# Mutating a minibinder against cancer-related nucleoside-triphosphatase

Our starting design was a 65-residue minibinder that sat with its first helix and three strands against the target, cancer-related nucleoside-triphosphatase isoform X1. All the structures and binding effects here came from computation, and none was measured.

The target sequence: MAHGYQHVFLTGPPGIGKTTIIEKVCKELRLKSISMKGFFTAELREDGKRVGFDIISLDGNRCPLARIGIDSEGTGPKVGQYVVKSFESVALPILQTEMSHVTVLDEVGKMELFSQRFELAVKNVFATNTSILGTIPLQKGRPIPLVEFIRTHPSVKLFTVDYKNRDSVPYEIVNLLASAGESHGKP

The starting binder: MTEEEVFDLFFELKSLLAQGKKKEAEKLAKKYGVTMNEREEDGFLIYDFHLEGTDKRVETSVLKQ

This is the structural model for those sequences.
């Protein structure tokens, strides 16, 4: 949609394919030579069991976001302390550098928002010319102010992903984000 | 408490601290048996939340008020 939308966000249940959609869109935007920066969340599994999450930047930098499964009697690091600083070491520089045409934020959710540094950085990105391509969790329980700000923002096109639309949504997003850049760059 | 409920509790504690409501956060933490350890880094406060008697922990960063 060329009128009024600068940003695109996806929401939907866990496992519905939001990150896969983001990756497909990024591939298509790359073919169109649209500059991008940002990060994806990657789930980690060992022997079919989820053991945590990493953040992977579009530049290939990788860091832990969360780790699950090693008890307090065990040998693993404490979840939280290292994860927050680790996440911030990759995510904050991405958001504080010169803006690309598209900034990818997968995901702006509870795990990431334990960092108020990240929350503030995201707010600042909304004040720039970049188009954000991101994900937010479904509304569940107590509202998270930044997530609800995004969900209701007049410049955000929000797609609620489900089994019916997930194959068509990537193409709608590519058209929207490519058109947004052309609108700003062409009279 | 389920793991999700513990995670939500920790997030509520972070939200109260981010709003400058430290006394409210302390009351809530005491009610549910959560230890909050604080340190300062680069103008931010880092809190380590731990649910006593479990392995559940979260680190968070909050703007120094």
């Amino acid at each position: 949609m060329a009128h009024g939308y600068q940003h695109v966000f996806l929401t939907g249940p866990p496992g519905i394919g939001k990150t896969t959609i983001i990756e497909k869109v990024c591939k298509e935007l790359r073919l169109k030579s649209i500059s991008m920066k940002g990060f994806f969340t990657a789930e980690l599994r060992e022997d079919g069991k989820r053991v945590g999450f990493d953040i992977i930047s579009l530049d290939g930098n990788r860091c832990p976001l969360a780790r699950i499964g090693i008890d307090s009697e065990g040998t693993g690091p404490k979840v939280g302390q290292y994860v927050v600083k680790s996440f911030e070491s990759v995510a904050l520089p991405i958001l504080q550098t010169e803006m690309s045409h598209v900034t990818v934020l997968d995901e702006v959710g509870k795990m990431e928002l334990f960092s108020q540094r990240f929350e503030l950085a995201v707010k600042n990105v909304f004040a720039t010319n970049t188009s954000i391509l991101g994900t937010i969790p479904l509304q569940k329980g107590r509202p998270i102010p930044l997530v609800e700000f995004i969900r209701t923002h007049p410049s955000v096109k929000l797609f609620t992903v489900d089994y019916k639309n997930r194959d068509s949504v990537p193409y709608e997003i590519v058209n929207l984000l490519a058109s947004a850049g052309e609108s700003h760059g062409k009279p | 408490m389920t793991e999700e409920e513990v995670f939500d509790l920790f997030f509520e504690l972070k939200s109260l601290l981010a709003q400058g409501k430290k006394k409210e956060a302390e009351k809530l933490a005491k009610k549910y048996g959560v230890t909050m350890n604080e340190r300062e880094e680069d103008g931010f406060l880092i809190y380590d939340f731990h649910l006593e008697g479990t392995d559940k922990r979260v680190e968070t960063s909050v703007l120094k008020q």

Let's begin at the target's Phe114, which was surrounded by the binder's Phe7, Phe10, Phe11 and Lys14 from the first helix, and Val58 and Thr60 from the third strand. Along the helix, binder Glu4, Asp8, Glu12 and Lys14 formed salt bridges with target Lys140, Lys110, Arg142 and Glu119, respectively. On the strand side, binder Glu41 paired with target Lys85, binder Phe44 rested on target Arg117 and Leu120, and binder Ser61 made backbone hydrogen bonds with target Phe114 and Gln116.

Each trial mutated the best design so far, which we'll call the reference, and was compared with it.

## Trial 1: F11S

With F11S, in the first helix, the modelled interface deteriorated sharply. The binder's Phe11 had lain against target Lys110, Leu113, Phe114 and Ile144, whereas serine only grazed Phe114. A small polar side chain presumably left that largely nonpolar patch uncovered. The starting design remained the reference.

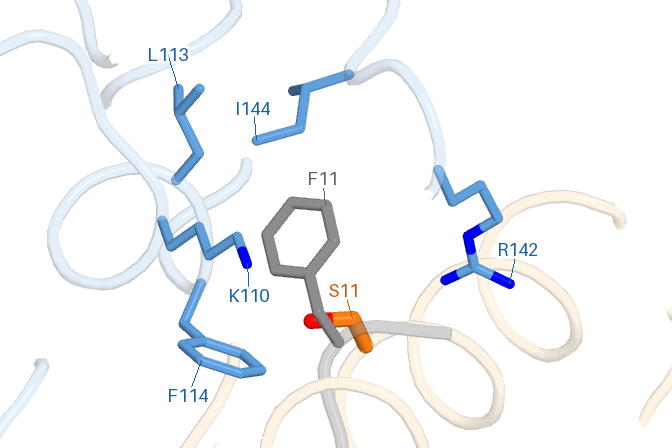
F11S, with the old side chain in gray, the new one in orange, and target Lys110, Leu113, Phe114, Arg142 and Ile144 in blue. In every panel, a dashed line is a polar contact in that particular model; the text follows the consensus of the predictions, so the two can differ.

## Trial 2: F11V

F11V put valine at the same position, and the predicted effect was strongly negative. The variant could not be placed reliably on the target, so we have no new contacts to read. Together with the serine result, this suggested that the site needed the ring's size as well as its hydrophobicity.

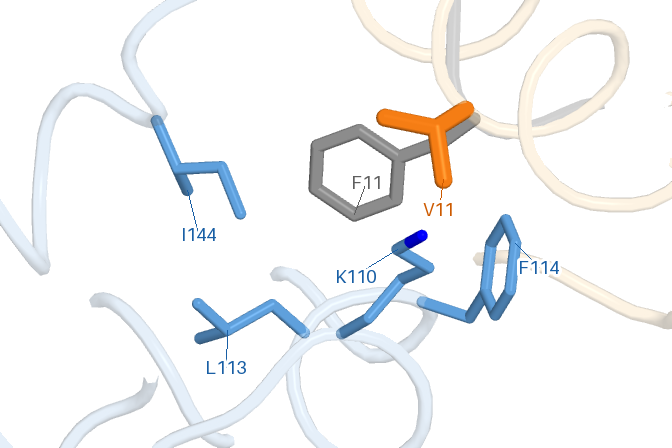
F11V beside target Lys110, Leu113, Phe114 and Ile144.

## Trial 3: T60S

T60S, in the third strand, improved the modelled interface greatly. Like threonine, serine lay against target Phe114 and hydrogen-bonded to its backbone, so those contacts did not explain the gain. Perhaps removing a methyl group while keeping the hydroxyl let the strand settle more comfortably. This design became the reference.

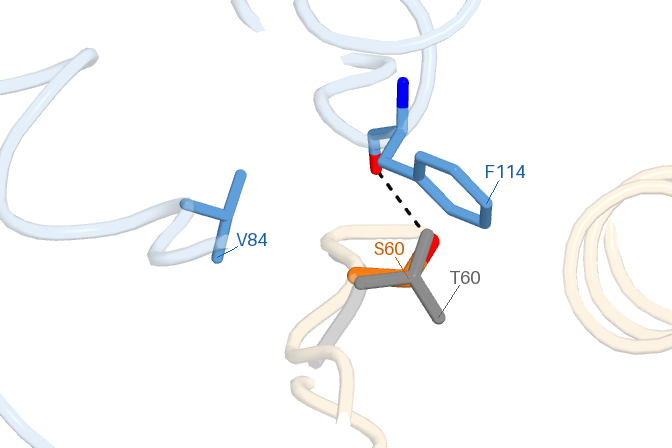
T60S with target Val84 and Phe114.

## Trial 4: V58F+E59Y

The neighbouring mutations V58F+E59Y had a negative predicted effect. Binder Val58 had touched target Tyr82 and Phe114, and phenylalanine kept only the latter. Binder Tyr59 lay against target Gln81, Val84 and Lys85, but lacked the backbone hydrogen bond that glutamate had made with target Tyr82. The added bulk may have disturbed the pairing of the strands, though neither mutation could be blamed alone.

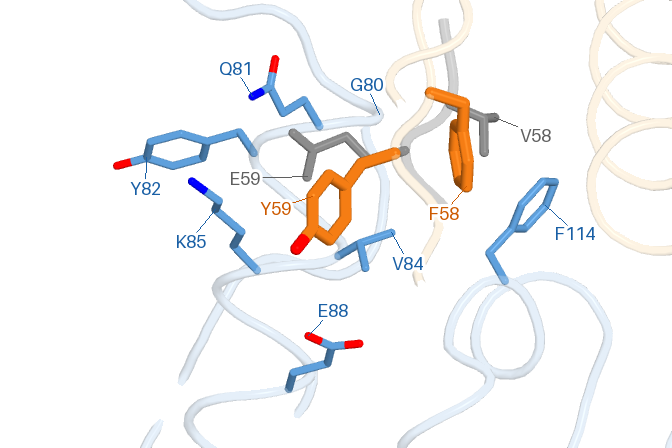
V58F+E59Y among target Gln81, Tyr82, Val84, Lys85 and Phe114.

## Trial 5: K56N+S61H

Next came K56N+S61H, and the modelled interface deteriorated. In a binder loop, Lys56 had no lasting contact, and asparagine merely brushed target Lys78 and Val79. In the third strand, histidine preserved serine's backbone pairing and its hydrogen bond to target Glu88, and added packing. However, serine's hydrogen bonds to target Ser115 and the Gln116 backbone disappeared, and binder Glu59 came away from target Val84. A small hydroxyl may have fitted this polar site better, although S61H was never tried alone.

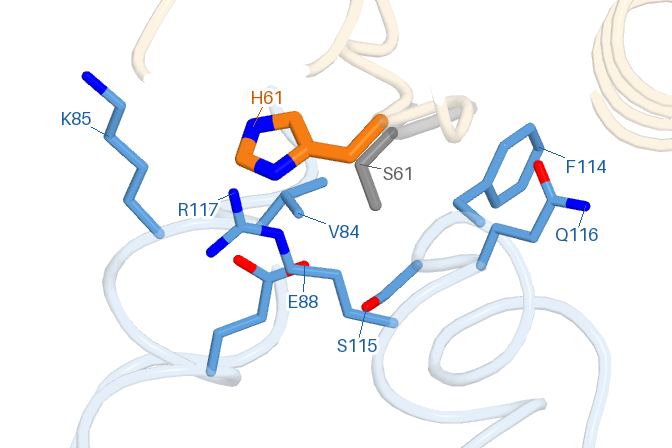
S61H with target Val84, Lys85, Glu88, Ser115 and Gln116.

## Trial 6: K14Q

For K14Q, back in the first helix, the predicted effect was negative. Glutamine still hydrogen-bonded to the backbone of target Leu113 and touched Phe114, but being neutral, it could not replace lysine's salt bridge with target Glu119. Binder Ser61 also lost its hydrogen bond to target Ser115. The missing charge was the simplest explanation.

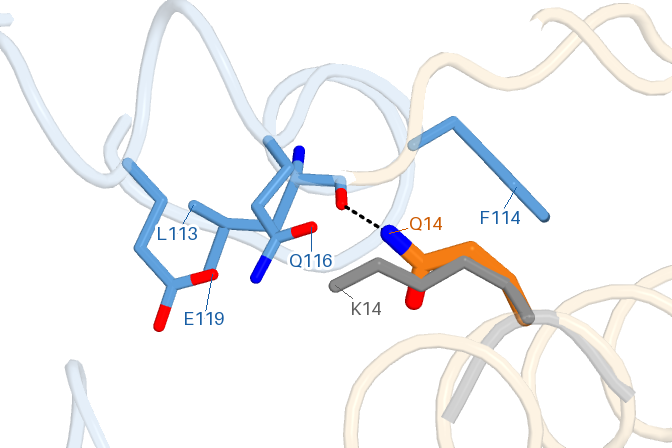
K14Q near target Leu113, Phe114, Gln116 and Glu119.

## Trial 7: D8Y

D8Y, on the same helix, made the modelled interface deteriorate markedly. Aspartate's salt bridge with target Lys110 gave way to a tyrosine that leaned on that lysine and hydrogen-bonded both to it and to the backbone of target Lys140. Meanwhile, binder Phe11 lost touch with target Lys110. The new contacts apparently could not repay a lost charge pair and a disturbed neighbour.

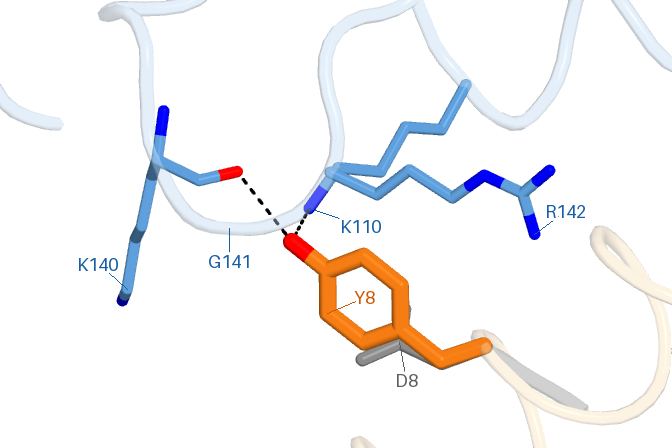
D8Y with target Lys110, Lys140, Gly141 and Arg142.

## Trial 8: E12N+V62S

The predicted effect of E12N+V62S was strongly negative. Binder Glu12 had only grazed target Arg142 in this reference, while asparagine lay against it and formed a hydrogen bond. Binder position 62, in the third strand, stayed at the fringe of target Gln116. Elsewhere, binder Leu63 gained packing, but binder Lys14 lost its salt bridge with target Glu119, and binder Ser60 its hydrogen bond to the target's Phe114 backbone. Those indirect losses may have dominated, and either mutation could have caused them.

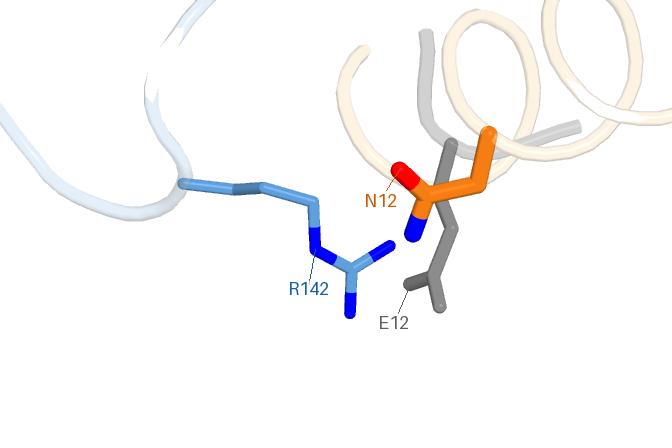
E12N beside target Arg142.

## Trial 9: R57K+E59Y

R57K+E59Y changed the third strand, with a large negative predicted effect. Binder Arg57 had skimmed target Val79 through Tyr82, while binder Glu59 had paired with the backbone of target Tyr82 and touched Val84. No dependable pose emerged for the variant, leaving the cause uncertain. E59Y was shared with trial 4, which made it a suspect without isolating it.

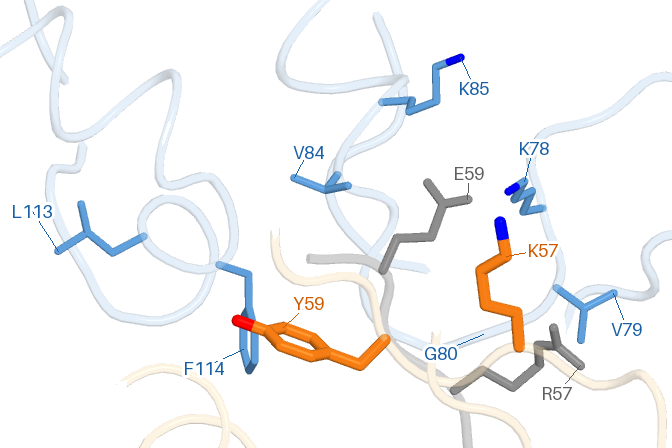
R57K+E59Y laid onto the earlier design's pose, with target Lys78, Val79, Gly80, Val84 and Lys85.

## Trial 10: F7I+V58I

With F7I+V58I, in the first helix and third strand, the modelled interface improved. Each isoleucine kept its predecessor's partners: target Lys110, Met111 and Phe114 for binder Ile7, and target Tyr82 and Phe114 for binder Ile58. Binder Lys14 actually stopped touching target Phe114, so the contacts offered no clear explanation. Shrinking one hydrophobic side chain and enlarging the other may have refined the fit around that ring. Both mutations joined T60S in the new reference.

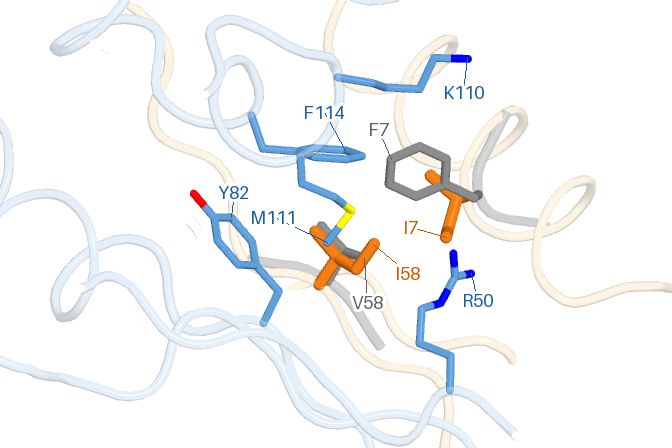
F7I+V58I with target Tyr82, Lys110, Met111 and Phe114.

## Trial 11: D55Q+E59V

Under D55Q+E59V, the modelled interface deteriorated. The binder's loop residue Asp55 had sat near target Asp71, a like charge, and glutamine removed that pairing while just reaching target Gly69. Binder Val59 still touched target Val84, but lost glutamate's contact with target Val83 and its hydrogen bonds to the Tyr82 and Val84 backbones. Binder Ser61 also let go of target Ser115. A looser strand plausibly outweighed any relief of repulsion.

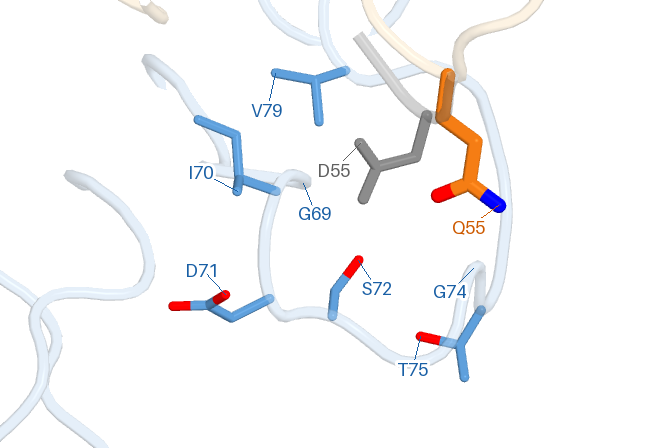
D55Q near target Gly69, Ile70, Asp71 and Thr75.

## Trial 12: F44W

F44W, in the second strand, left the modelled interface about as good as before. Tryptophan covered target Arg117 and Leu120, as phenylalanine had, and also reached Gln116, while binder Lys14 regained contact with target Phe114. The smaller ring seemed sufficient, and the reference kept it.

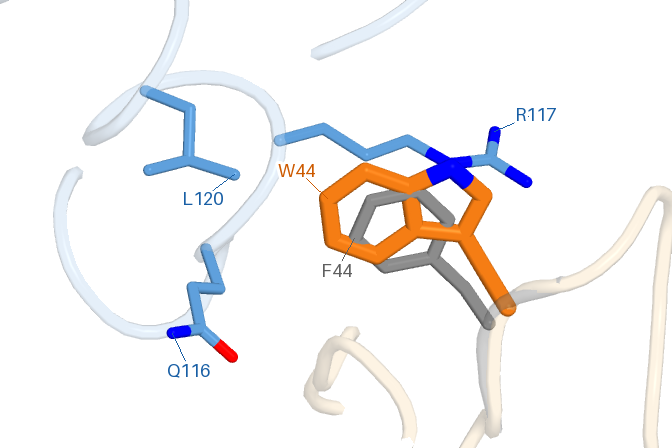
F44W against target Gln116, Arg117 and Leu120.

## Trial 13: D55Q

On its own, D55Q had an essentially neutral predicted effect. Glutamine rested against target Asp71 and Thr75, replacing the close approach of like charges. That repulsion may have cost little between loops, where water can screen it. The mutation was not kept, but it pointed to E59V as the likely source of the loss in trial 11.

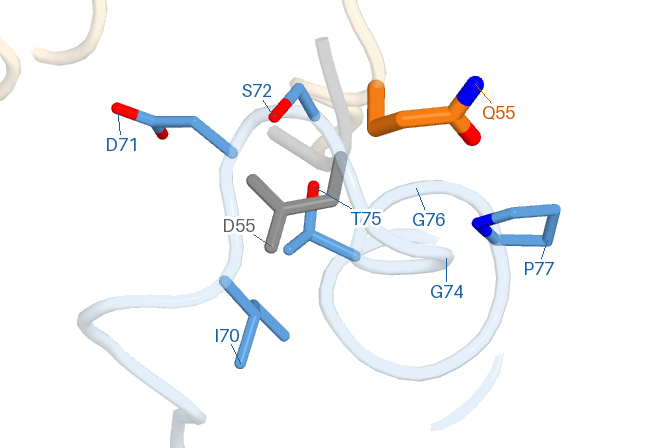
D55Q with target Ile70, Asp71, Ser72 and Thr75.

## Trial 14: E41Y+D42G

E41Y+D42G altered the first strand and the adjoining loop, and the predicted effect was negative. Binder Glu41 had formed a salt bridge with target Lys85 and a backbone hydrogen bond to target Arg117; tyrosine only brushed Arg117. Glycine gave up aspartate's faint contact with that arginine, and binder Arg57 lost its backbone pairing with target Gly80. The lost charge pair, a more flexible loop, or both could have been responsible.

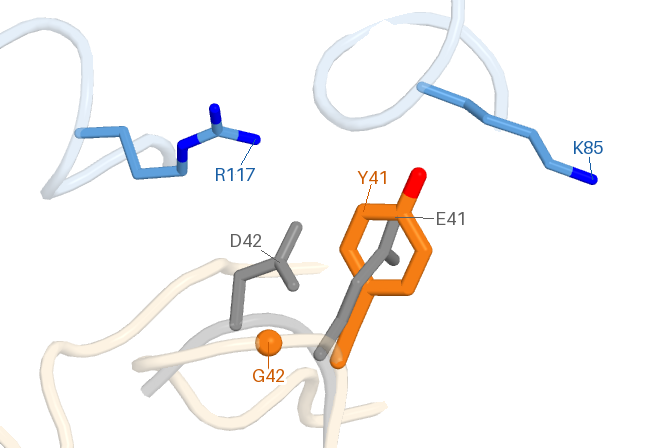
E41Y+D42G beside target Lys85 and Arg117.

## Trial 15: F10L+E12L

When F10L+E12L put leucines into the first helix, the modelled interface deteriorated. Binder Leu10 still touched target Phe114, and binder Leu12 lay against target Arg142 where glutamate had made a salt bridge. Losing that attraction was a plausible cause, but so was losing the aromatic ring, and this trial could not separate them.

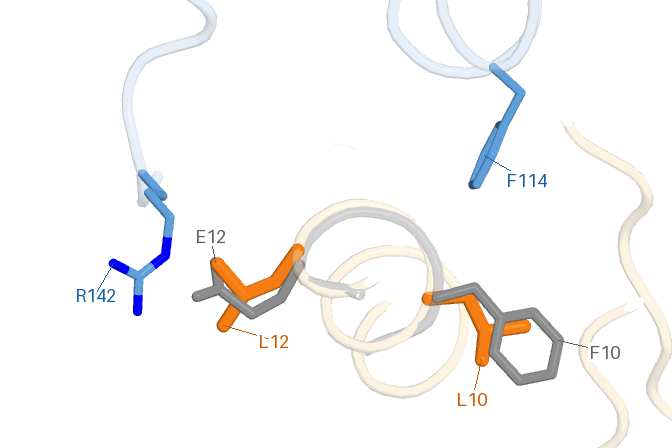
F10L+E12L with target Phe114 and Arg142.

## Trial 16: D8L+L63I

D8L+L63I gave a negative predicted effect. In the helix, binder Leu8 traded the salt bridge with target Lys110 for simple packing. In the third strand, binder Ile63 retained the backbone hydrogen bond to target Gln116 and gained packing there and on Leu120. As with D8Y, extra contact seemed a poor substitute for the charge, though L63I may have contributed.

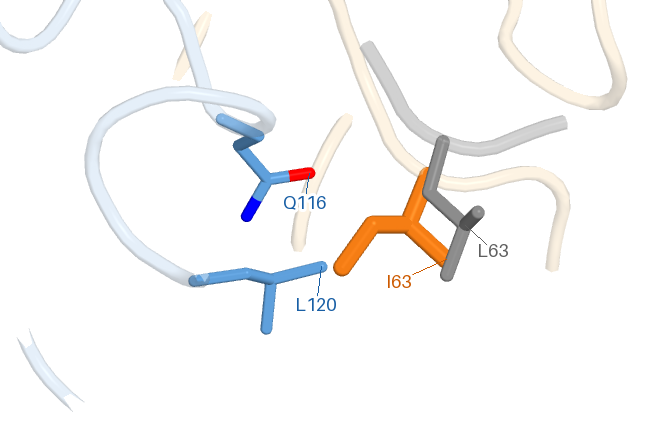
L63I beside target Gln116 and Leu120.

## Trial 17: D42E

After D42E, the modelled interface neither improved nor deteriorated appreciably. The longer acid, like the shorter, hardly reached target Arg117, suggesting that this loop position was peripheral. Binder Ile58 picked up a contact with target Met111 without evident benefit, and the reference stayed as it was.

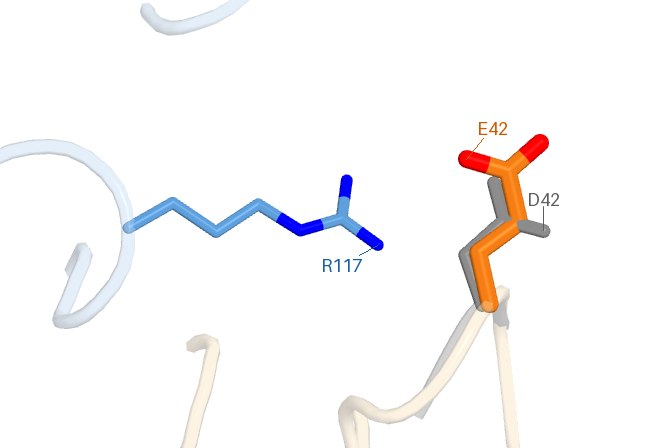
D42E near target Arg117.

## What this target wants from a binder

The best design was the one from trial 10, carrying F7I+V58I+T60S. Its interface was modelled with confidence and was greatly improved over the start.

The final binder: MTEEEVIDLFFELKSLLAQGKKKEAEKLAKKYGVTMNEREEDGFLIYDFHLEGTDKRIESSVLKQ

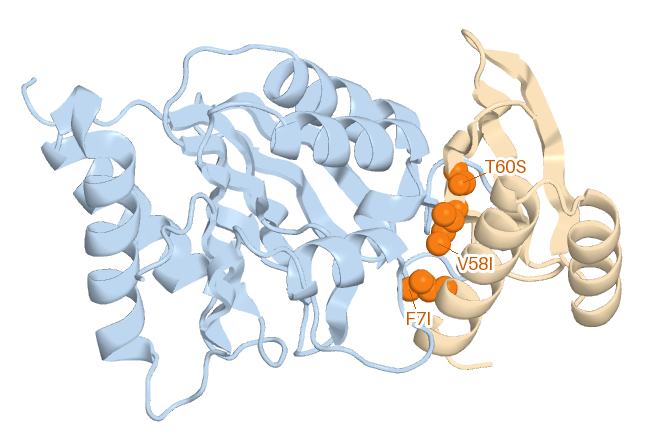
The whole final complex, with the target in pale blue, the binder in pale orange, and the side chains of F7I+V58I+T60S as orange spheres.

So what should we take away? The predictions favored a hydrophobic cluster around target Phe114, built from binder Ile7, Phe10, Phe11 and Ile58. Binder position 11 appeared to need its large ring, since neither serine nor valine could replace it, while the isoleucines earned their place only as a pair.

They also favored a third strand hydrogen-bonded to the target's backbone around Tyr82 and from Phe114 to Gln116. On the binder, serine at position 60 gave the clearest single gain, and the paired mutations argued for keeping Glu59 and a small hydroxyl at position 61.

Around that core, the predictions favored complementary charges: binder Asp8 for target Lys110 and binder Lys14 for target Glu119, with less direct support for binder Glu12 and Glu41 opposite target Arg142 and Lys85. Binder positions 42, 44 and 55 tolerated the single mutations tried, without benefit. The changes to avoid, on this computed evidence, were shrinking the binder's Phe11, crowding its third strand with rings, and giving up salt bridges or backbone hydrogen bonds for extra packing.